Interviewer: The target is a Clostridium protein containing a putative catalytic core domain of the NTP pyrophosphohydrolase MazG.

Its sequence is: MELYKVYVSYKELNKEYVEYIEGILDKKIQDNSDIKITEKLNKFKNAFEELKVKSDEIDIDEKDKENLKDLQYLIVDAIFISYDLINFYTNNHIERFKMRITNYINKIRRVEHNLI

The starting 70-residue minibinder is: MSEELRLFLSEVREFIEFIYNYYRLEGELPRRMIRQIREYMEELEKYIGESPEARKLYEELKRILRDLSQ

In silico complex, binder last:
Amino acid sequence: MELYKVYVSYKELNKEYVEYIEGILDKKIQDNSDIKITEKLNKFKNAFEELKVKSDEIDIDEKDKENLKDLQYLIVDAIFISYDLINFYTNNHIERFKMRITNYINKIRRVEHNLI
Amino acid sequence: MSEELRLFLSEVREFIEFIYNYYRLEGELPRRMIRQIREYMEELEKYIGESPEARKLYEELKRILRDLSQ
């Protein structure tokens, strides 16, 4: 099932992503000198962009259209933060960089707790 | 204003920008986004009496639901 495969890929990728960017906050970085951060963030961004393309190519049944839209929302959110993090980090906006990470993690965890 | 509230309001501001950017691209708000809007509004409601910004963000999310979710 194409939708299921893209969904599983998203969950695995976003778990790695959250662990990685949360780990950056623990390092208490002060400047944009770590090229490995830039390289890793670009790899995540490209992986999420590839997932978005795959999701757009699904020949979706009517009963699954809303689930696909919900998945695409999550993928697009990950793409947007990835672009922002790369931009803030490379331009040495370190406090904005850290705030963006914090807000995304808090948002994602809030969604996880909303299974009434 | 507490640091915790300041951070939460920052989180909501970023979410609202994401809503507008997403709507510009896709032309609709998915069910998951609508649920998330309502959850943020519920949390913001705790602070409306003490924070003008919380009230402003609450009213913005309410307008988004009214105007963009149809």

Where does the binder sit?

Designer: On a mostly helical surface, where the target's Tyr73, Val76 and Phe80 form a hydrophobic patch amid polar residues such as Asp70, Asn103 and Arg110. Two binder helices and their connecting loop face it. No binder here has been made or tested; structures and outcomes alike are computed. Each step changes the best design so far, which we call the template.

Interviewer: How does E14D compare with the starting design in affinity?

Designer: It is predicted to outperform it. On the binder's first helix, Glu14 forms a salt bridge with target Arg100 and a hydrogen bond with target Asn103. The shorter Asp14 keeps that bond but pairs with target Arg96 instead. Binder Ser10 also gains contact with target Met99 and a backbone hydrogen bond to Asn103, suggesting that the helix settles more snugly. E14D enters the template.

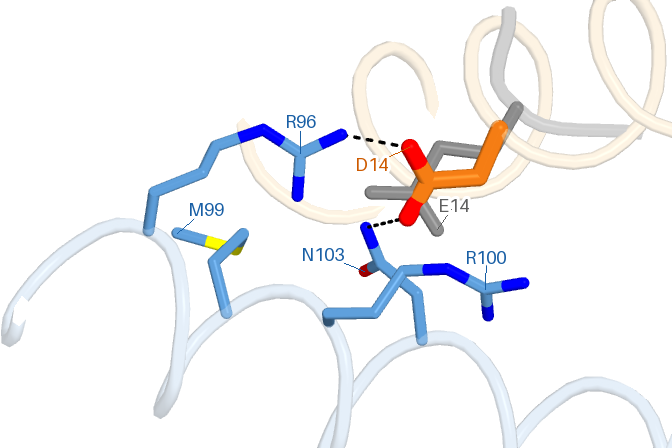
E14D, with the old side chain gray, the new one orange, and target Arg96, Met99, Arg100 and Asn103 blue. Each close-up shows one of several predicted models, with close polar atoms joined by dashes; the discussion ignores those that don't recur across predictions.

Interviewer: Does S10Y/P30G help or hurt?

Designer: It hurts predicted binding badly. Binder Ser10 hydrogen-bonds to target Asn103, whereas the bulky tyrosine lies against target Arg96 and Met99. In the binder's loop, glycine gives up Pro30's contacts with target Lys69 and Tyr73. The binder shifts, and its Asp14 loses Asn103 and approaches the like-charged target Asp84. Either change could be responsible, and neither is kept.

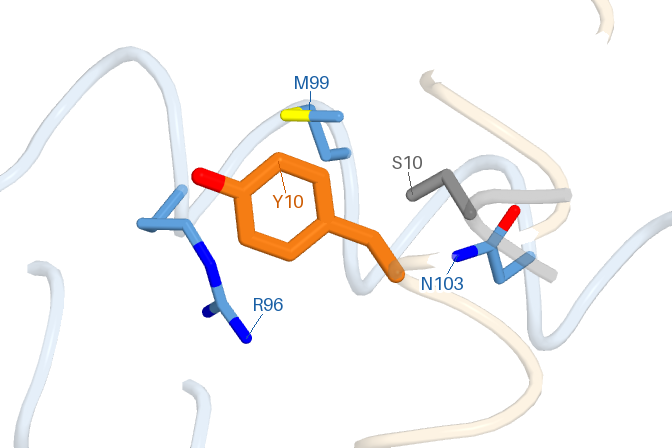
S10Y beside target Arg96, Met99 and Asn103.

Interviewer: What would you anticipate from E11I?

Designer: A large decline in predicted binding. Binder Glu11, on the first helix, rests against target Asn103 and Asn106 and forms a salt bridge with target Arg110. With isoleucine, the binder cannot be placed reliably, so there are no new contacts to read. A hydrocarbon probably suits this polar spot poorly. Glu11 stays.

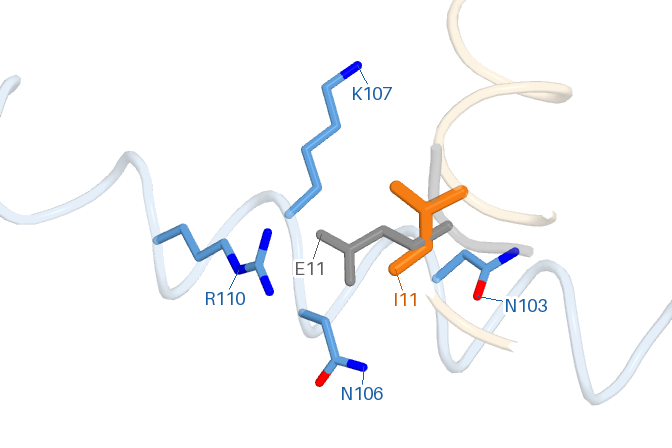
E11I with target Asn103, Asn106, Lys107 and Arg110.

Interviewer: Any binding penalty from M33W?

Designer: Yes, a predicted penalty. At this position on the binder's second helix, both side chains touch target Tyr73. Binder Ile19 gains contact with Tyr73 and binder Pro30 with target Asp70, while binder Glu26 loses a salt bridge to target Lys52. The large ring may crowd the space, though the contacts don't establish that. The template stands.

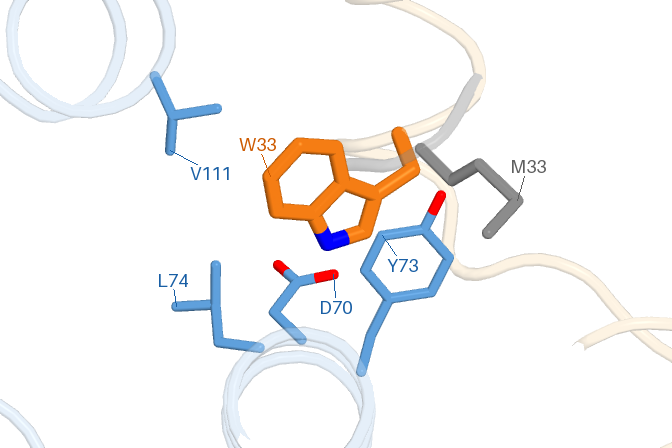
M33W with target Asp70, Tyr73, Leu74 and Val111.

Interviewer: What does N21Q/Y40F do to affinity?

Designer: It lowers computed affinity sharply, so both changes are dropped. Binder position 21 still touches target Phe80, and position 40, on the second helix, still touches target Arg110. The losses lie elsewhere: binder Leu7 leaves target Met99, binder Ser10 loses its backbone bond to target Asn103, and binder Glu11 leaves target Asn106. This step can't separate the longer amide from the missing hydroxyl.

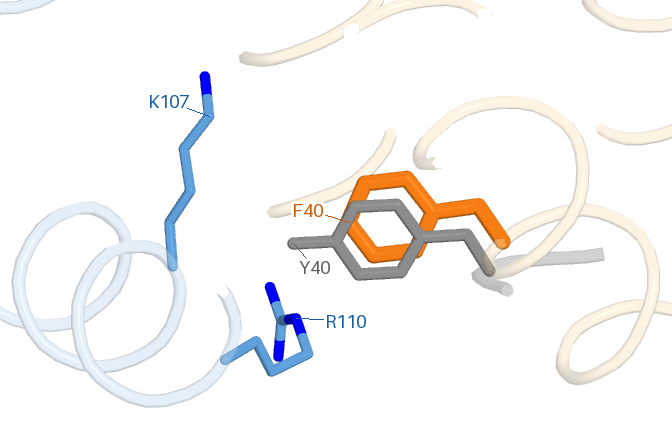
Y40F beside target Lys107 and Arg110.

Interviewer: How does E11L compare with the template?

Designer: It falls far short in predicted binding. Again no trustworthy placement emerges once binder Glu11, the partner of target Arg110, is replaced. Leucine favors helices more than isoleucine does, so the shared problem is probably the lost carboxylate. The template keeps Glu11.

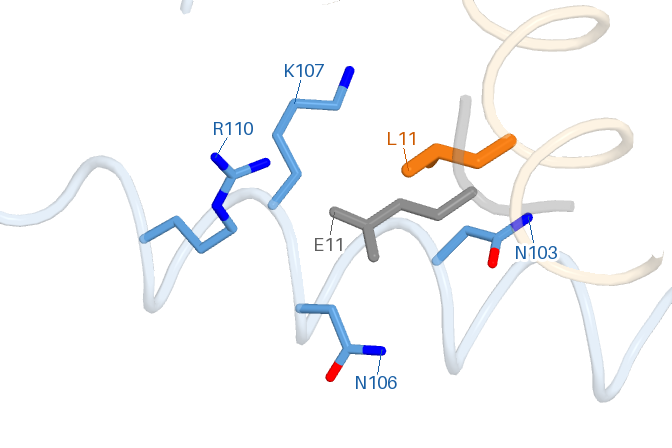
E11L with target Asn103, Asn106, Lys107 and Arg110.

Interviewer: Does L7Q/N21R help or hurt?

Designer: It helps, by prediction. Binder Arg21 keeps the asparagine's contact with target Phe80 and adds a salt bridge to target Asp84, despite approaching the positive target Arg100. Earlier in the binder's first helix, Leu7 rests on target Met99, while Gln7 only grazes target Asn103. The salt bridge is a plausible cause, but neither change is isolated. Both enter the template.

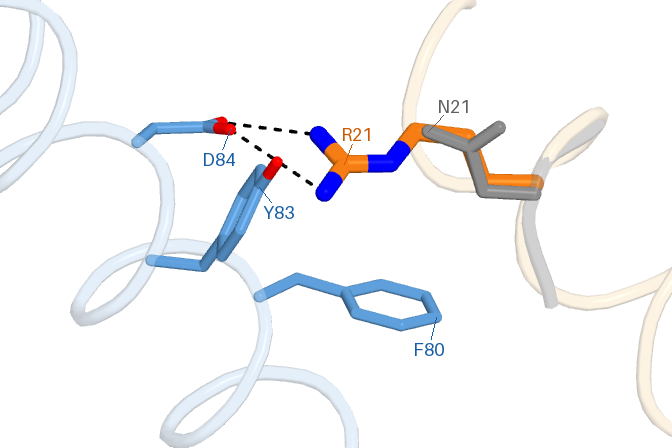
N21R with target Phe80, Tyr83 and Asp84.

Interviewer: What outcome would you expect from F8Y/E11D?

Designer: A steep decline in modelled binding. Binder Phe8 lies against target Arg110, but tyrosine finds no stable contact. Binder Asp11 keeps the salt bridge to Arg110 yet no longer reaches target Asn106, and binder Ser10 and Asp14 each loosen their hold on target Asn103. Charge alone may not suffice at position 11, although F8Y could also be responsible. Neither is kept.

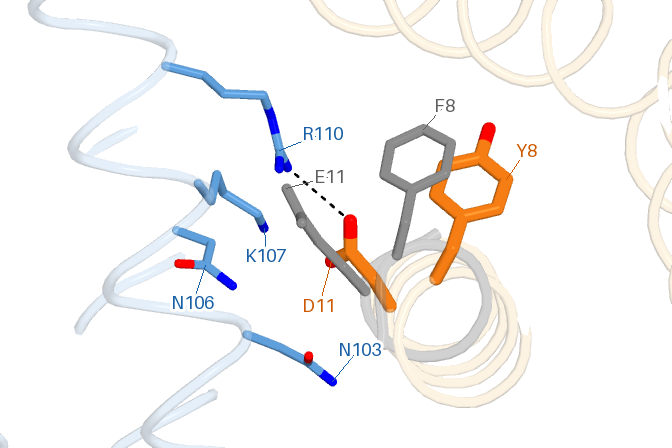
F8Y and E11D with target Asn103, Asn106, Lys107 and Arg110.

Interviewer: Any penalty from E26D/Y40F?

Designer: Yes, a large predicted one, so the template stands. Binder Glu26 brushes target Lys52, and aspartate loses even that. Binder Phe40 still meets target Arg110, but binder Gln36 loses its hydrogen bond to target Tyr73 and its contact with target Lys107. Both pairs containing Y40F fare poorly, which casts suspicion on the missing hydroxyl without proving it.

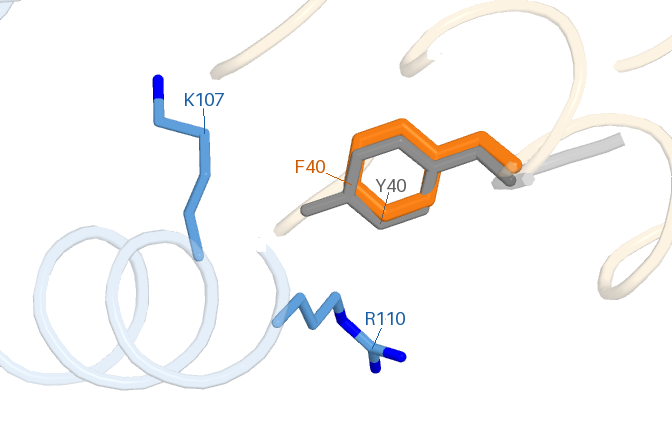
Y40F with target Lys107 and Arg110.

Interviewer: What does Y40H do to affinity?

Designer: It greatly lowers predicted affinity. Binder Tyr40 lies against target Arg110, which histidine hardly reaches. Binder Phe8 also loses Arg110, and new polar contacts elsewhere don't compensate. I infer that the full tyrosine helps hold this arginine against the binder. Tyr40 stays.

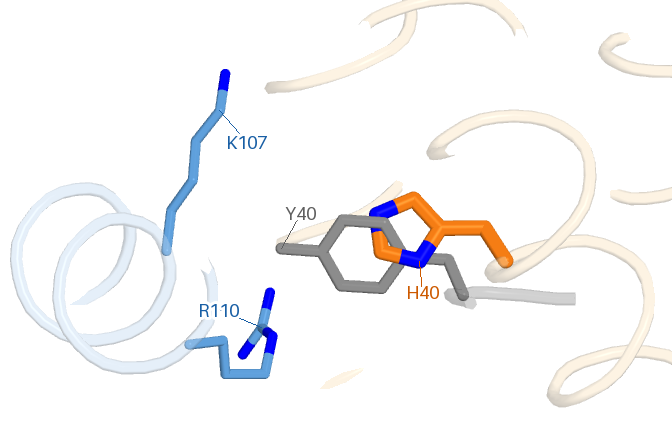
Y40H beside target Lys107 and Arg110.

Interviewer: How does E39V measure up against the template?

Designer: It matches it closely in predicted affinity. On the binder's second helix, Glu39 hydrogen-bonds to target Asn114, whereas valine leans on target Arg110. Binder Gln36 again loses its bond to target Tyr73 and its contact with target Lys107, so those losses alone probably don't explain the E26D/Y40F result. Glu39 stays.

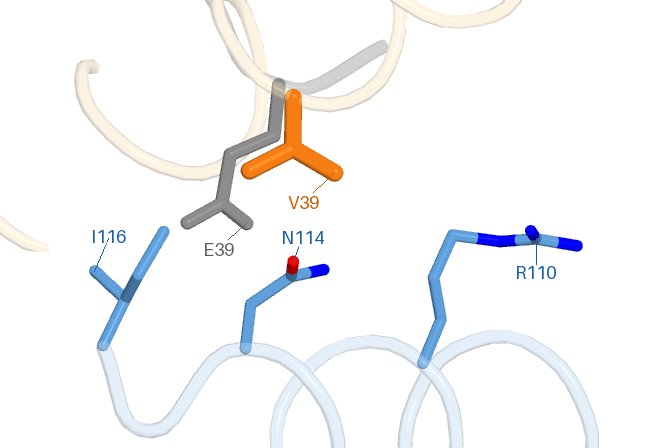
E39V with target Arg110, Asn114 and Ile116.

Interviewer: Does M33A help or hurt?

Designer: It helps modelled binding. Binder Ala33 still touches target Tyr73, and binder Ile19 now joins it. Target Asp70 gains a contact from binder Pro30 and a backbone hydrogen bond from binder Arg31. Tryptophan also brings the Ile19 and Pro30 contacts, so those can't be the whole explanation. A small side chain plausibly lets the start of the second helix seat without crowding. M33A enters the template.

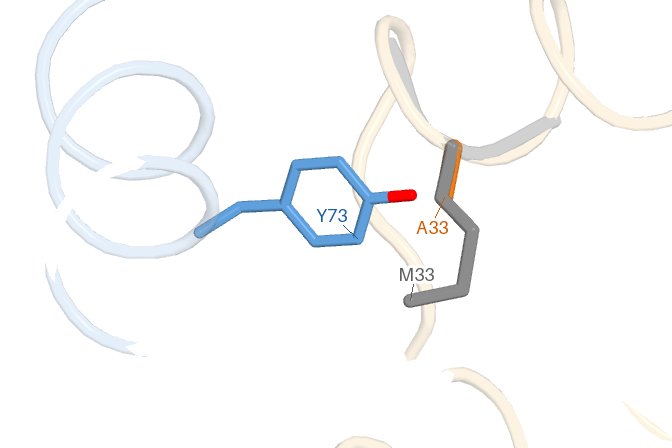
M33A beside target Tyr73.

Interviewer: What would you anticipate from F18Y/E28M?

Designer: Essentially no change in predicted binding. Binder Phe18, on the first helix, sits among target Tyr73, Val76, Asp77 and Phe80. Tyrosine keeps those contacts and adds hydrogen bonding to the target backbone. In the binder's loop, methionine forfeits Glu28's salt bridge to target Lys69. A gain and a loss may cancel, or both may be minor. Neither change is kept.

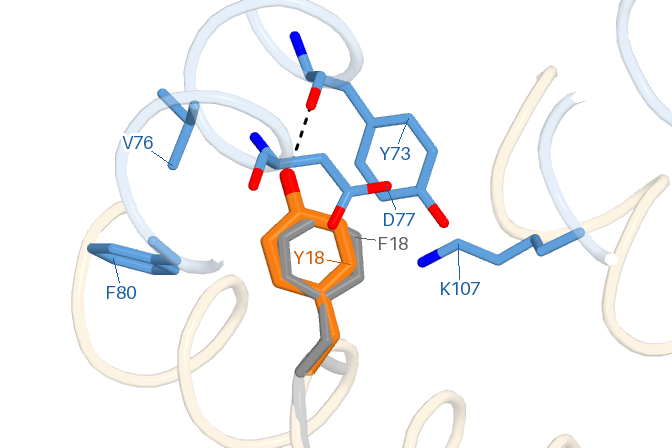
F18Y with target Tyr73, Val76, Asp77 and Phe80.

Interviewer: Any binding penalty from R31P?

Designer: None predicted, and no bonus either. Binder Arg31 touches target Glu66, hydrogen-bonds to target Asn67, and holds target Asp70 through a salt bridge and a backbone bond. Proline simply rests against Glu66 and Asp70. The contacts don't explain this tolerance, though proline often suits the start of a helix. The template keeps Arg31.

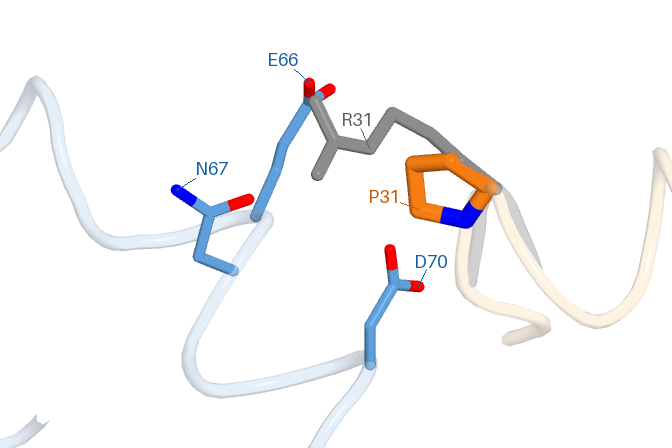
R31P with target Glu66, Asn67 and Asp70.

Interviewer: What does Q36Y do to affinity?

Designer: Nothing meaningful; computed affinity holds steady. Binder Gln36 hydrogen-bonds to target Tyr73. Tyrosine bonds to target Glu112 instead and spreads over target Tyr73, Lys107 and Val111, while binder Arg35 gains a salt bridge to Glu112. Exposed polar contacts compete with water, which may be why the extra ones bring no gain. Gln36 stays.

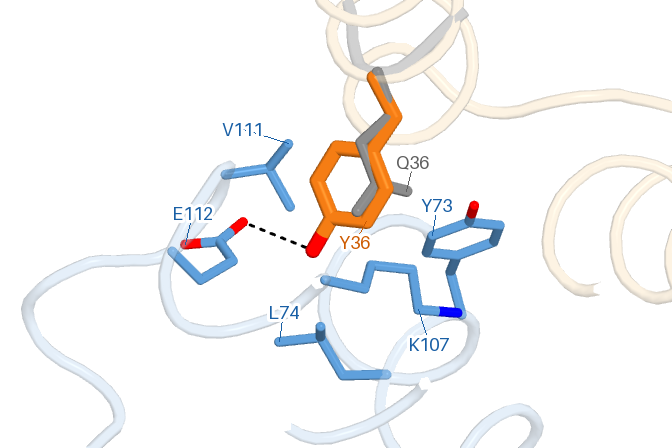
Q36Y with target Tyr73, Lys107, Val111 and Glu112.

Interviewer: How does E17Q compare with the template?

Designer: The two are predicted to bind about equally. Binder position 17, on the first helix, only skims target Arg96, whether as acid or amide, so its charge seems to matter little. The template is unchanged.

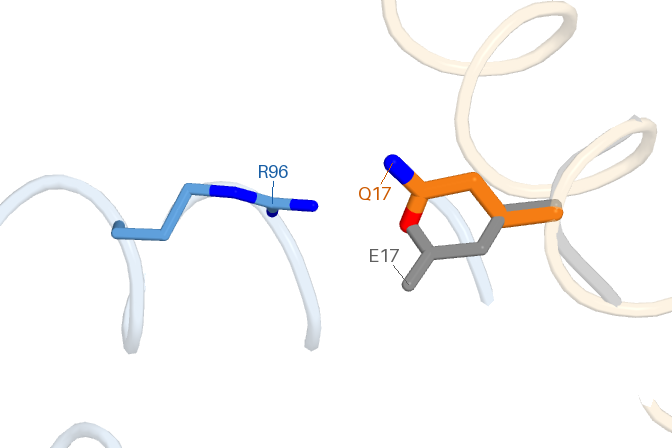
E17Q beside target Arg96.

Interviewer: Does R32N help or hurt?

Designer: Neither, by prediction. Near the start of the binder's second helix, asparagine loses Arg32's contact with target Leu74 but still touches target Asp70 and Tyr73. The backbone hydrogen bond to Asp70 also survives, and it may matter more than side-chain length. Arg32 stays.

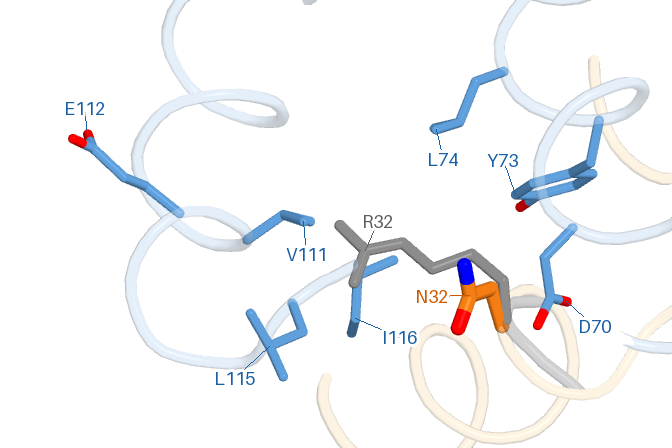
R32N with target Asp70, Tyr73 and Leu74 among the surrounding residues.

Interviewer: What would you expect from Q7M/E26D?

Designer: Much the same modelled binding, so neither is adopted. Binder position 7 only brushes target Thr102 and Asn103 either way. Binder Asp26 loses the faint contact with target Lys52, and binder Arg31 gains a salt bridge to target Glu66. That E26D is tolerated here points further toward Y40F as the trouble in E26D/Y40F.

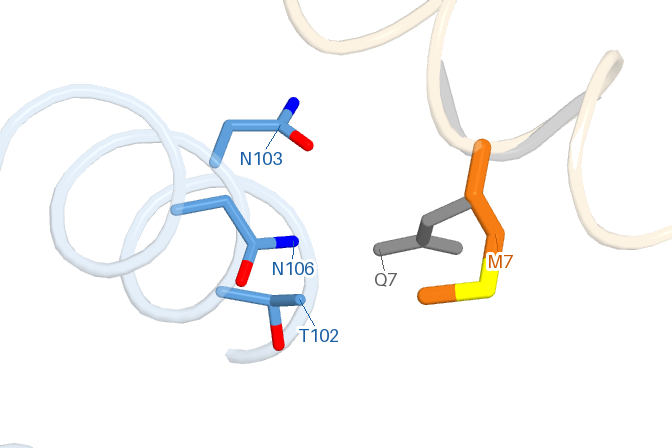
Q7M with target Thr102, Asn103 and Asn106.

Interviewer: Any penalty from E39Y?

Designer: None is predicted, nor any benefit. In this template, binder Glu39 only grazes target Val111. Tyrosine hydrogen-bonds to target Arg110 and touches target Ile116, but binder Tyr40 trades Arg110 for Ile116, and binder Glu11 leaves target Asn106. The contacts seem merely redistributed, and Glu39 stays.

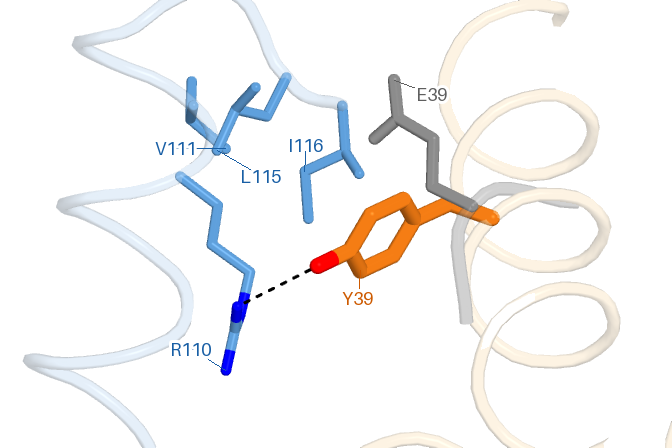
E39Y with target Arg110, Val111, Leu115 and Ile116.

Interviewer: Which design comes out best overall?

Designer: The one carrying L7Q/E14D/N21R/M33A. It is predicted to bind far better than the start, with a confidently modelled interface.

Its sequence is: MSEELRQFLSEVRDFIEFIYRYYRLEGELPRRAIRQIREYMEELEKYIGESPEARKLYEELKRILRDLSQ

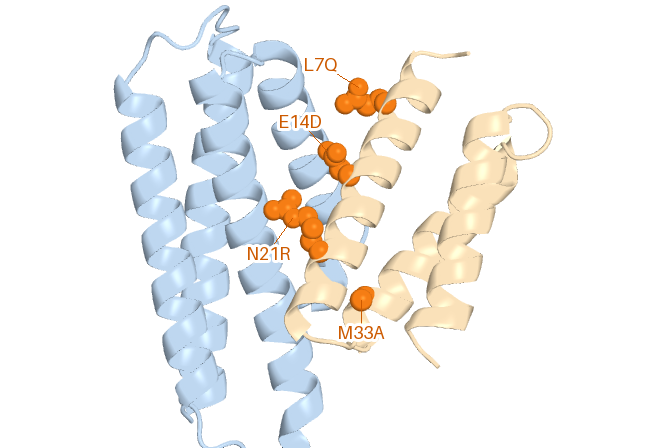
The whole final complex, with the target pale blue, the binder pale orange, and side chains that differ from the start as orange spheres.

Interviewer: So what does this target want from a binder?

Designer: Around target Arg110, the predictions favor glutamate at binder position 11 and tyrosine at 40, with Phe8 alongside. Near target Asn103, they favor short polar side chains, the binder's Ser10 and Asp14. The hydrophobic patch is covered by binder Phe18 and Tyr22, with a small residue preferred at 33, facing target Tyr73. Binder Arg21 reaches past target Phe80 to Asp84, though its predicted benefit appears only together with L7Q. Binder positions 17, 31, 32, 36 and 39 tolerate the replacements tried, even gaining contacts in some cases without gaining predicted affinity.

The predictions argue against aliphatic residues at binder position 11, tryptophan at 33 and histidine at 40. On the evidence of paired changes only, they also disfavor Y40F, S10Y/P30G and F8Y/E11D.